Interviewer: The target is the transcriptional repressor NrdR from Rickettsiales, possibly a single domain of it: MKCPFCQSANISVKDSRETDNGRTIRRRRHCLSCKGRFTTFERIQTRKLFVVKRSGTKRPFDSSKILNSITTALRKRNFTSDQIDELTNKITLKIESSINKEIPSRTIGKLIMQELAKIDQVAYIRFASVYKDFATAQDFAKFISKIKK

The starting design is a 71-residue minibinder: SDEDKERFAALLFDYLRSDDGRKKIFKEIEKKFGGSEEFKNLYNIFRILNDDDDFEIDLKEIKRAAYDAFD

The two are predicted to dock like this:
């Protein structure tokens, strides 16, 4: 493993903890050369997973796309990069823990919305309004009627 | 009232779909619903969206990121 800041291989592990009911190992790492600190998540990879797009096209699952979506949705919402990485890992684990070798893209969007709704209603509404692509004001009215007052 | 709920939802829907007129649409929302206790939470969420220029820019970027990831 190389430091993401200086590319040194001189990395120590400062802390290791099992998270997500033992399904993830979270490690706090320290570069001894540049003193940079970073966190890694280890998960069991059991099989190749594919995302089925709305068009029917299949593409390999890529967790970096989830990270990008969450980062954009939480932009300027007072969340640290560590919090965003942990949320991304939580969603990725749910997707990778499925028995199915294929997952519809709309299921991934639903998972992201479920987690955003727990942590930030502004980010939730922003993401849902783009992702659900409401066709009518009536459909949108039904969606917002479910939002906690 | 149910009529007020439908009117509020329609204005919020127009707000989200607009590219150029969001500030004008939100002034109408503020005028009609800005002091409402019934819609206080939803109004405040959309006020935050409207007041933060970086979040307004992000609607198009969220759409692009979602389509890159899922469509």
């Amino acid at each position: 493993m190389k430091c993401p800041f200086c590319q040194s291989a001189n990395i120590s592990v400062k802390d290791s903890r099992e998270t997500d009911n033992g399904r993830t190992i979270r490690r706090r790492r320290h570069c001894l050369s540049c003193k940079g600190r970073f966190t890694t998540f280890e998960r069991i990879q059991t099989r190749k997973l594919f995302v089925v797009k709305r068009s029917g096209t299949k593409r390999p699952f890529d967790s970096s796309k989830i990270l990008n979506s969450i980062t954009t949705a939480l932009r300027k919402r007072n969340f640290t990069s560590d919090q965003i990485d942990e949320l991304t890992n939580k969603i990725t684990l749910k997707i990778e823990s499925s028995i199915n070798k294929e997952i519809p893209s709309r299921t991934i969007g639903k998972l992201i919305m479920q987690e955003l709704a727990k942590i930030d209603q502004v980010a939730y509404i922003r993401f849902a309004s783009v992702y659900k692509d409401f066709a009518t004001a009536q459909d949108f009215a039904k969606f917002i009627s479910k939002i906690k007052k | 009232s149910d009529e007020d709920k439908e009117r509020f939802a329609a204005l919020l829907f127009d707000y989200l779909r607009s590219d150029d007129g969001r500030k004008k649409i939100f002034k109408e929302i503020e005028k009609k619903f800005g002091g409402s206790e019934e819609f206080k939470n939803l109004y405040n969420i959309f006020r935050i969206l409207n007041d933060d220029d970086d979040f307004e820019i992000d609607l198009k970027e969220i759409k692009r990121a979602a389509y890159d990831a899922f469509d």

Where do they meet?

Designer: Binder helix 1 lies against target F134, A137 and F140, and helix 3 against target V122 and I125. Helix 4 runs past target T72, R126 and V130, while acidic binder residues pair with target R54, R75 and K76. All structures and outcomes here are computed, not measured.

Interviewer: Binder F55, in helix 4, grazes target R126. What happens to binding with F55->A?

Designer: It is predicted to weaken, and no reliable bound arrangement emerges. Such a light contact hardly explains that; the ring may support the binder's own fold.

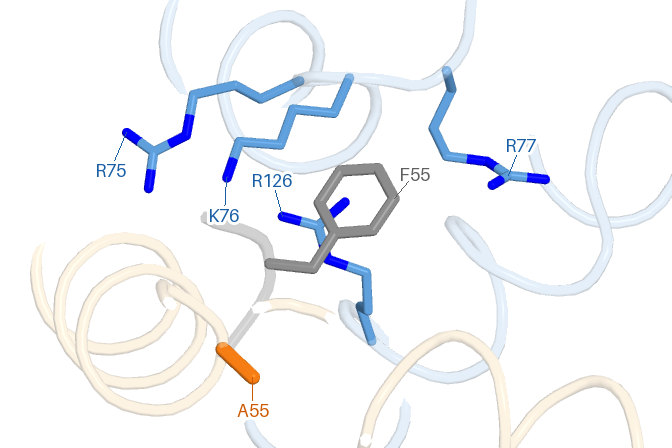
F55->A near target R75, K76 and R126, with the old side chain gray, the new one orange and target residues blue. Only one of the repeated predictions is pictured each time, with dashes for its possible hydrogen bonds; a bond that most other predictions lack is treated as absent in the text.

Interviewer: Binder I62, in helix 4, nestles among target T72, A73, R126, F127 and V130. Would you expect I62->L to destabilise the complex?

Designer: No, the complex is likely stabilised, and this becomes the current lead. Leucine keeps those neighbours and adds target S69, while binder L59 meets target V130. Branching farther from the backbone probably suits both pocket and helix.

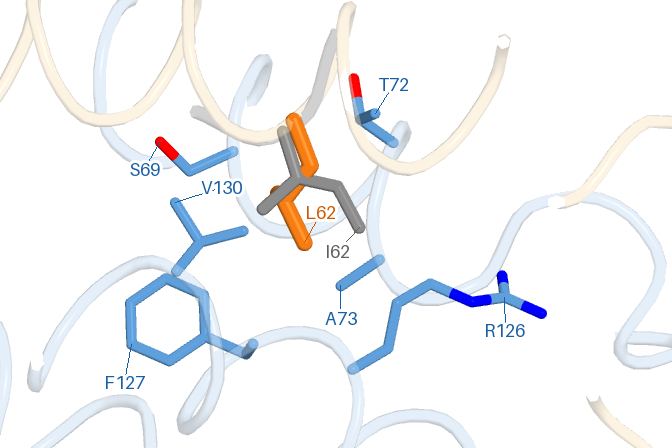
I62->L among target S69, T72, A73, R126, F127 and V130.

Interviewer: With leucine in that pocket, does L62->F hurt binding?

Designer: Yes, badly, in the prediction, which finds no dependable placement for the binder. A rigid aromatic ring is probably too bulky here.

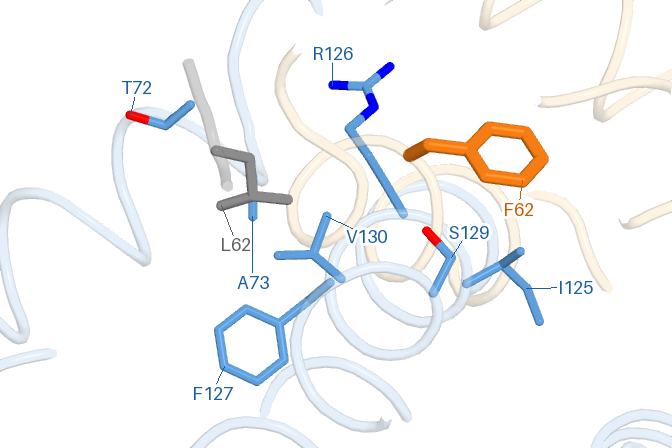
L62->F, laid onto the earlier design's pose, near target T72, R126, F127 and V130.

Interviewer: Binder E61, in helix 4, forms a salt bridge with target R75. Tell me if E61->F compromises binding.

Designer: Yes, predicted binding is severely compromised, and the docking becomes uncertain. Phenylalanine cannot form that bridge, and its greasy ring may suit these polar surroundings poorly.

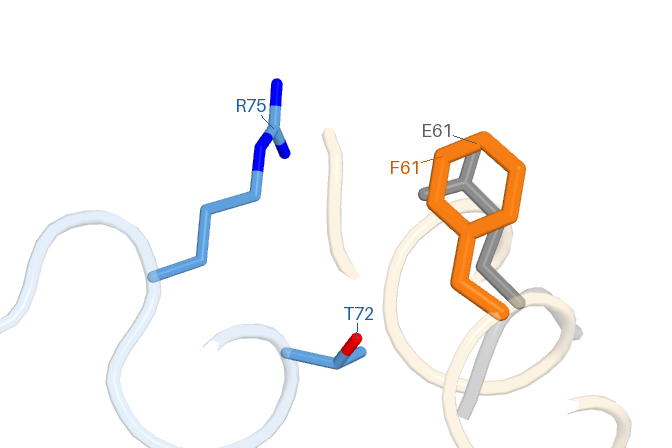
E61->F beside target T72 and R75.

Interviewer: Binder I48, in helix 3, rests against target V122. What does I48->G do?

Designer: Modelled binding gets much weaker, with no convincing bound structure. Glycine removes the hydrophobic side chain and probably loosens the helix too.

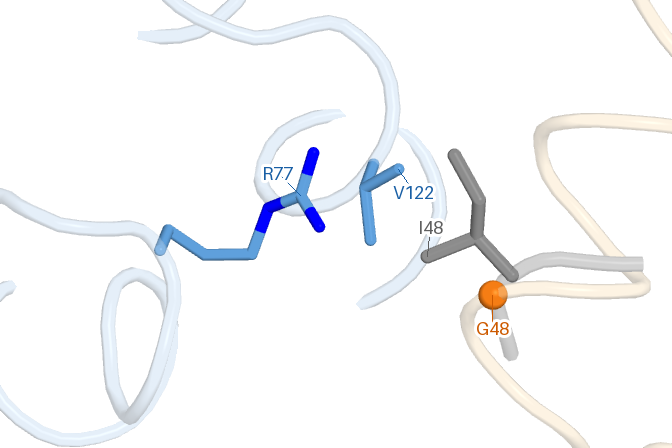
I48->G near target R77 and V122.

Interviewer: Binder E28, in helix 2, has no lasting contact with the target. Would E28->R destabilise the complex?

Designer: No, stability likely stays the same. Arginine makes no lasting contact either, which probably explains why reversing the charge is tolerated, although binder A69 slips off target K65. The lead keeps glutamate.

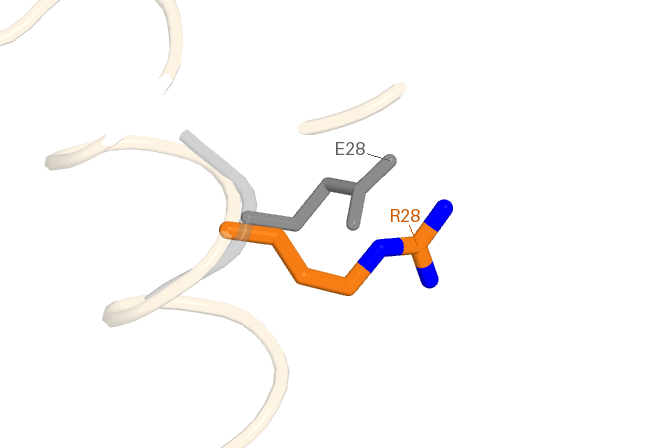
E28->R, with no target residue close enough to draw.

Interviewer: Binder D4, early in helix 1, also stays clear of the target. Does D4->A hurt?

Designer: No, predicted binding is essentially unchanged. Alanine stays clear too, so this position seems to contribute little. The mutation isn't kept.

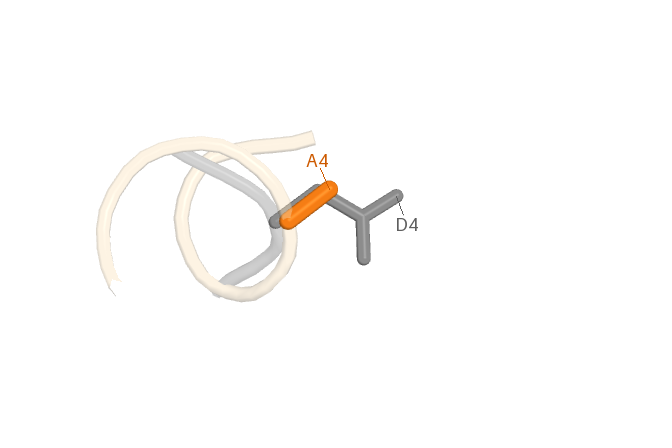
D4->A, with no target residue within drawing range.

Interviewer: Binder A65, in helix 4, brushes target N68 and S69. Tell me whether A65->Q compromises binding.

Designer: It doesn't; it strengthens predicted binding and joins the current lead. Glutamine lies along target N68 and hydrogen-bonds to its backbone and to target T72, so a longer polar side chain seems to suit this patch. Binder D68 gains a salt bridge with target K65. Some contacts go, including binder E61's bridge to target R75, so losing that bridge may not be the whole story behind E61->F.

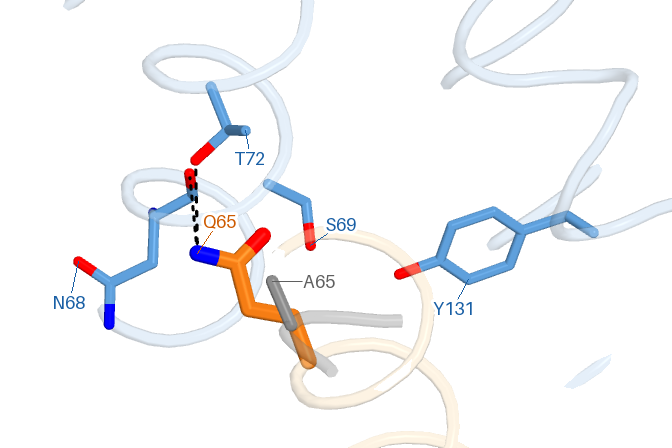
A65->Q beside target N68, S69, T72 and Y131.

Interviewer: Binder F70, ending helix 4, sits against target S105, I108, G109 and Y131, and its backbone hydrogen-bonds to target R54 and S105. What happens with F70->Y?

Designer: Nothing really; predicted binding is roughly unchanged. Tyrosine holds on to target S105 and I108 but loses the other contacts. The shared ring probably does most of the work, and phenylalanine stays.

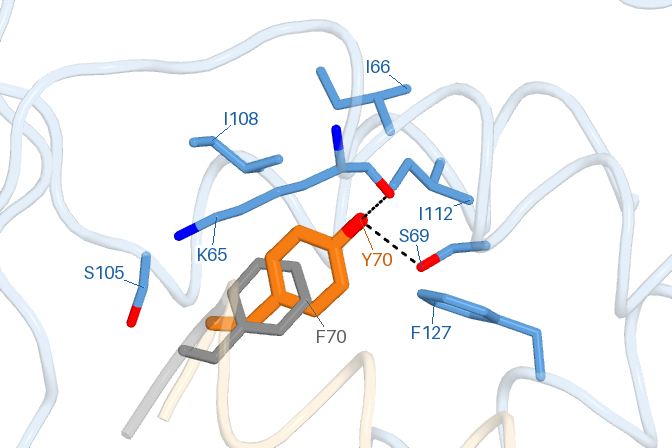
F70->Y near target K65, S69, S105, I108 and F127.

Interviewer: Binder A9, in helix 1, touches target A141. Would you expect A9->G to destabilise the complex?

Designer: Yes, it is likely destabilised. Glycine loses that contact and only skims target F140 and I144, while binder Q65 loses its bond to the target N68 backbone. The methyl group probably provides a snug fit and steadies the helix.

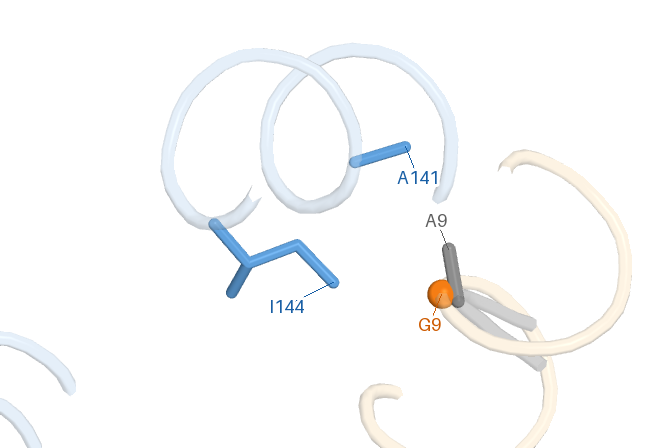
A9->G near target A141 and I144.

Interviewer: Binder A66, in helix 4, only just reaches target V130. Does A66->V hurt binding?

Designer: No, it is predicted to help, and the current lead takes it on. Valine settles against target V130 and Y131, plausibly filling hydrophobic space that alanine leaves empty. Binder R17 also gains a hydrogen bond to the target F134 backbone.

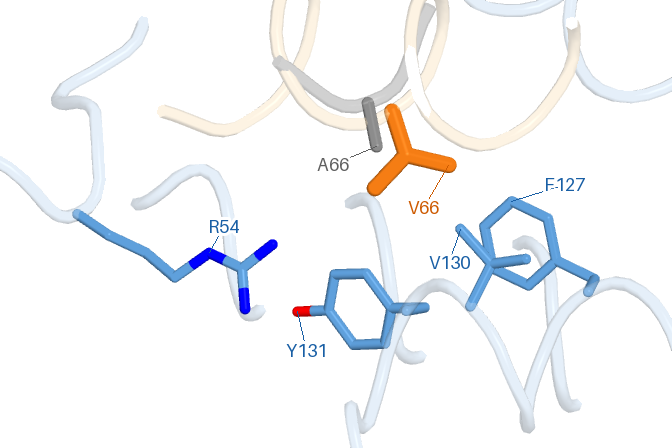
A66->V near target R54, F127, V130 and Y131.

Interviewer: In this lead, binder F70 has its earlier contacts plus target F127. Tell me if F70->Y compromises binding now.

Designer: No, modelled binding is intact, but no better, so phenylalanine remains. Tyrosine hydrogen-bonds to target S69 and the target K65 backbone, and lies against target I108, I112, F127 and Y131. The new bonds may merely offset the lost ones to target R54 and S105.

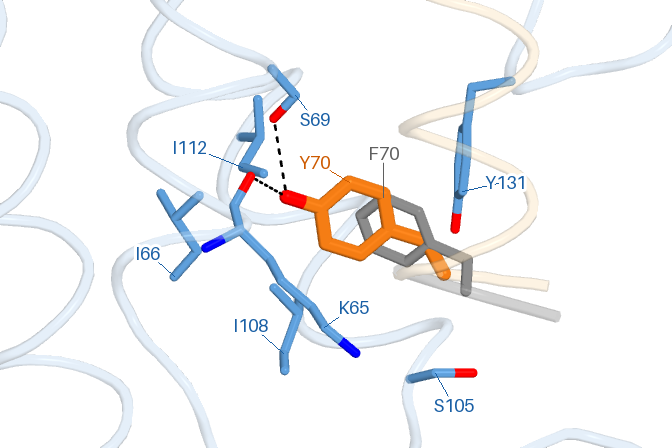
F70->Y among target K65, S69, I108, I112 and Y131.

Interviewer: Binder L12, in helix 1, leans on target F140. What happens if we go with L12->R?

Designer: Predicted binding drops sharply, and the binder finds no trustworthy position. Burying a charge in this hydrophobic contact is probably costly.

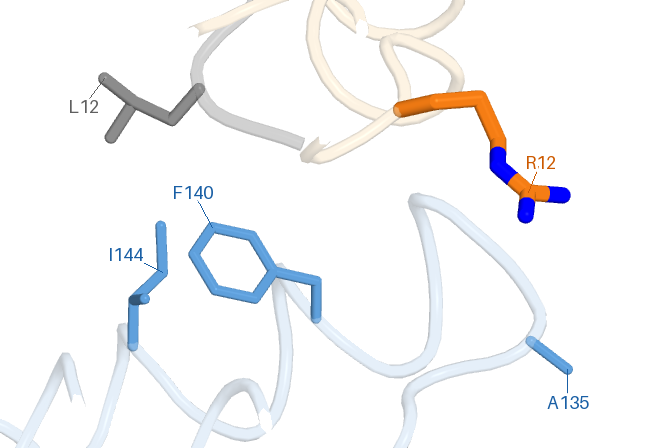
L12->R, laid onto the earlier design's pose, near target A135, F140 and I144.

Interviewer: Binder I45, in helix 3, covers target Q121, V122 and I125. Would I45->G destabilise the complex?

Designer: Yes, likely by a large margin. Glycine keeps no stable contact, and hydrogen bonds vanish from binder N41 to target Q121 and K148, and from binder R17 to target F134. Isoleucine seems to seat the helix so that other contacts line up.

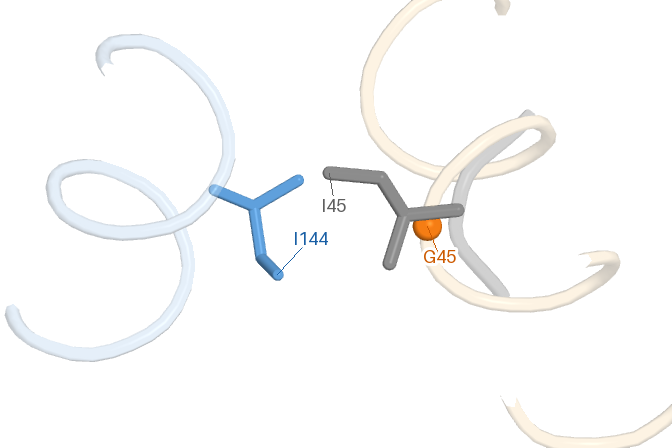
I45->G, with the old binder laid onto the new pose, near target I144.

Interviewer: Binder A10, in helix 1, makes glancing contact with target A137. Does A10->L hurt?

Designer: No, computed binding is essentially unchanged, and the lead keeps alanine. Leucine's contact is just as faint, suggesting the extra bulk points away from the interface.

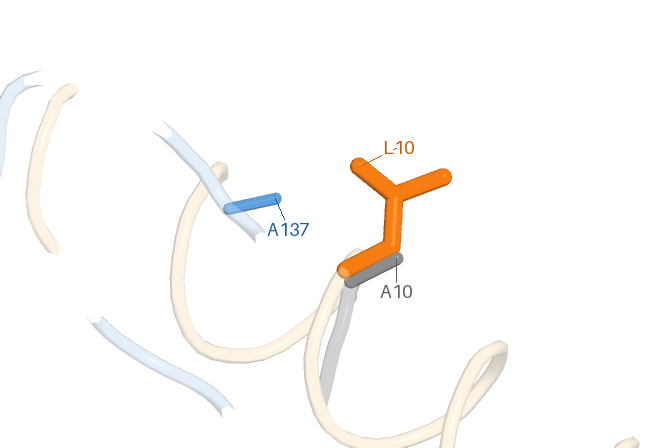
A10->L beside target A137.

Interviewer: From that same alanine, tell me whether A10->Y compromises binding.

Designer: No, predicted binding holds about level. Tyrosine makes fuller contact with target A137, yet gains nothing overall and isn't kept. This looks like a rim position with room to spare.

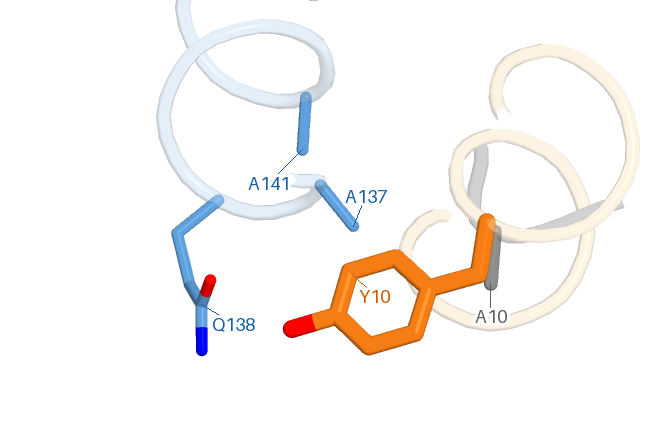
A10->Y near target A137, Q138 and A141.

Interviewer: Binder L62 now sits among target S69, T72, R126, F127 and V130. What happens with L62->W?

Designer: Predicted binding gets far weaker. Tryptophan occupies the pocket, trading target S69 for A73, but the interface shifts. Some contacts form elsewhere, while binder F46 leaves target I125 and binder N41 loses its bond to the target K148 backbone. As with phenylalanine, excess bulk is the likely cause.

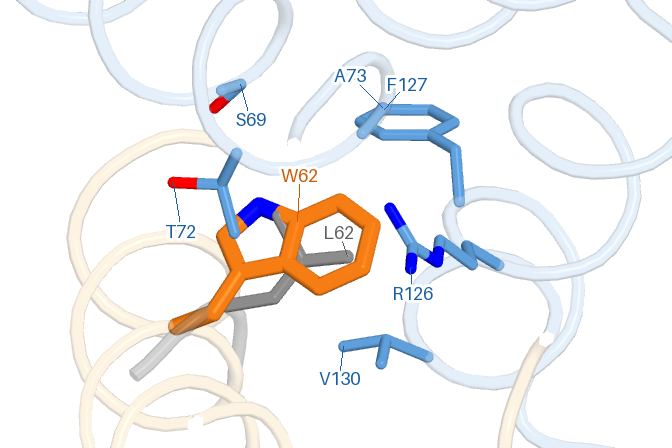
L62->W among target S69, T72, A73, R126, F127 and V130.

Interviewer: Binder R17, in helix 1, hydrogen-bonds to the target F134 backbone. Would you expect R17->Q to destabilise the complex?

Designer: No, stability likely stays the same. Glutamine makes the same bond, so a donor seems sufficient without the charge. Arginine stays.

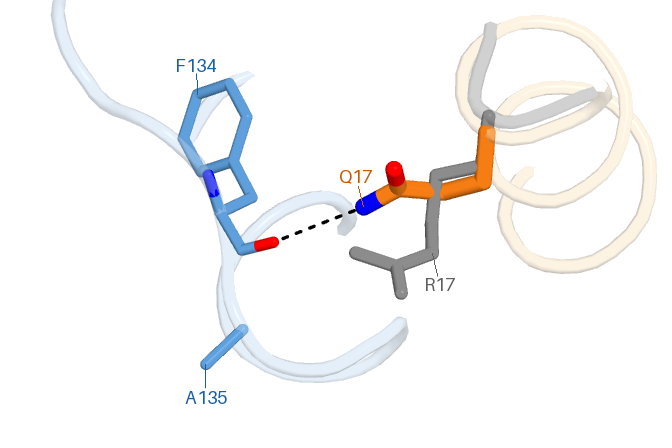
R17->Q beside target F134 and A135.

Interviewer: Which design comes out best overall?

Designer: The one carrying I62->L + A65->Q + A66->V, with a confidently modelled interface and far better predicted binding than the start: SDEDKERFAALLFDYLRSDDGRKKIFKEIEKKFGGSEEFKNLYNIFRILNDDDDFEIDLKELKRQVYDAFD

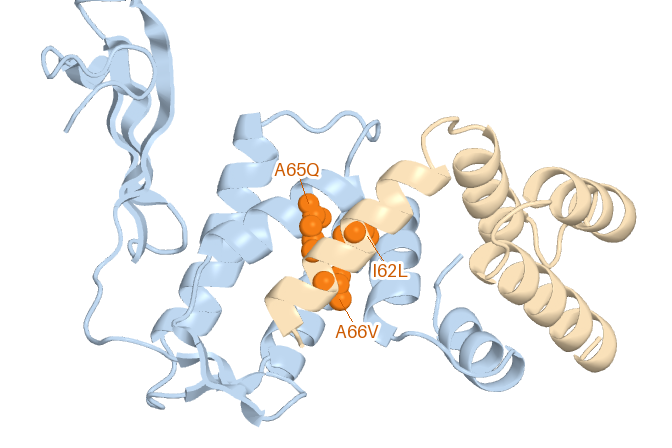
The whole final complex, with the target pale blue, the binder pale orange and side chains that differ from the start as orange spheres.

Interviewer: So what does this target want from a binder?

Designer: The predictions favor well-fitted hydrophobic side chains with polar partners around them. In binder helix 4, that means leucine at 62 in the pocket by target F127 and V130, valine at 66 against target V130 and Y131, and glutamine at 65 bonding to target T72. Either phenylalanine or tyrosine serves at 70. Binder I45 and I48 cover the patch around target V122, while binder A9 and L12 meet target A141 and F140. Binder F55 is worth keeping despite its slight contact. The final model also pairs binder aspartates with target R54, K65, R75, K76 and R126, though those bridges aren't tested individually.

The predictions disfavor aromatic bulk at binder positions 61 and 62, arginine at 12, and glycine at 9, 45 or 48. Positions 4, 10, 17 and 28 tolerate the mutations tried, with no expected gain in binding.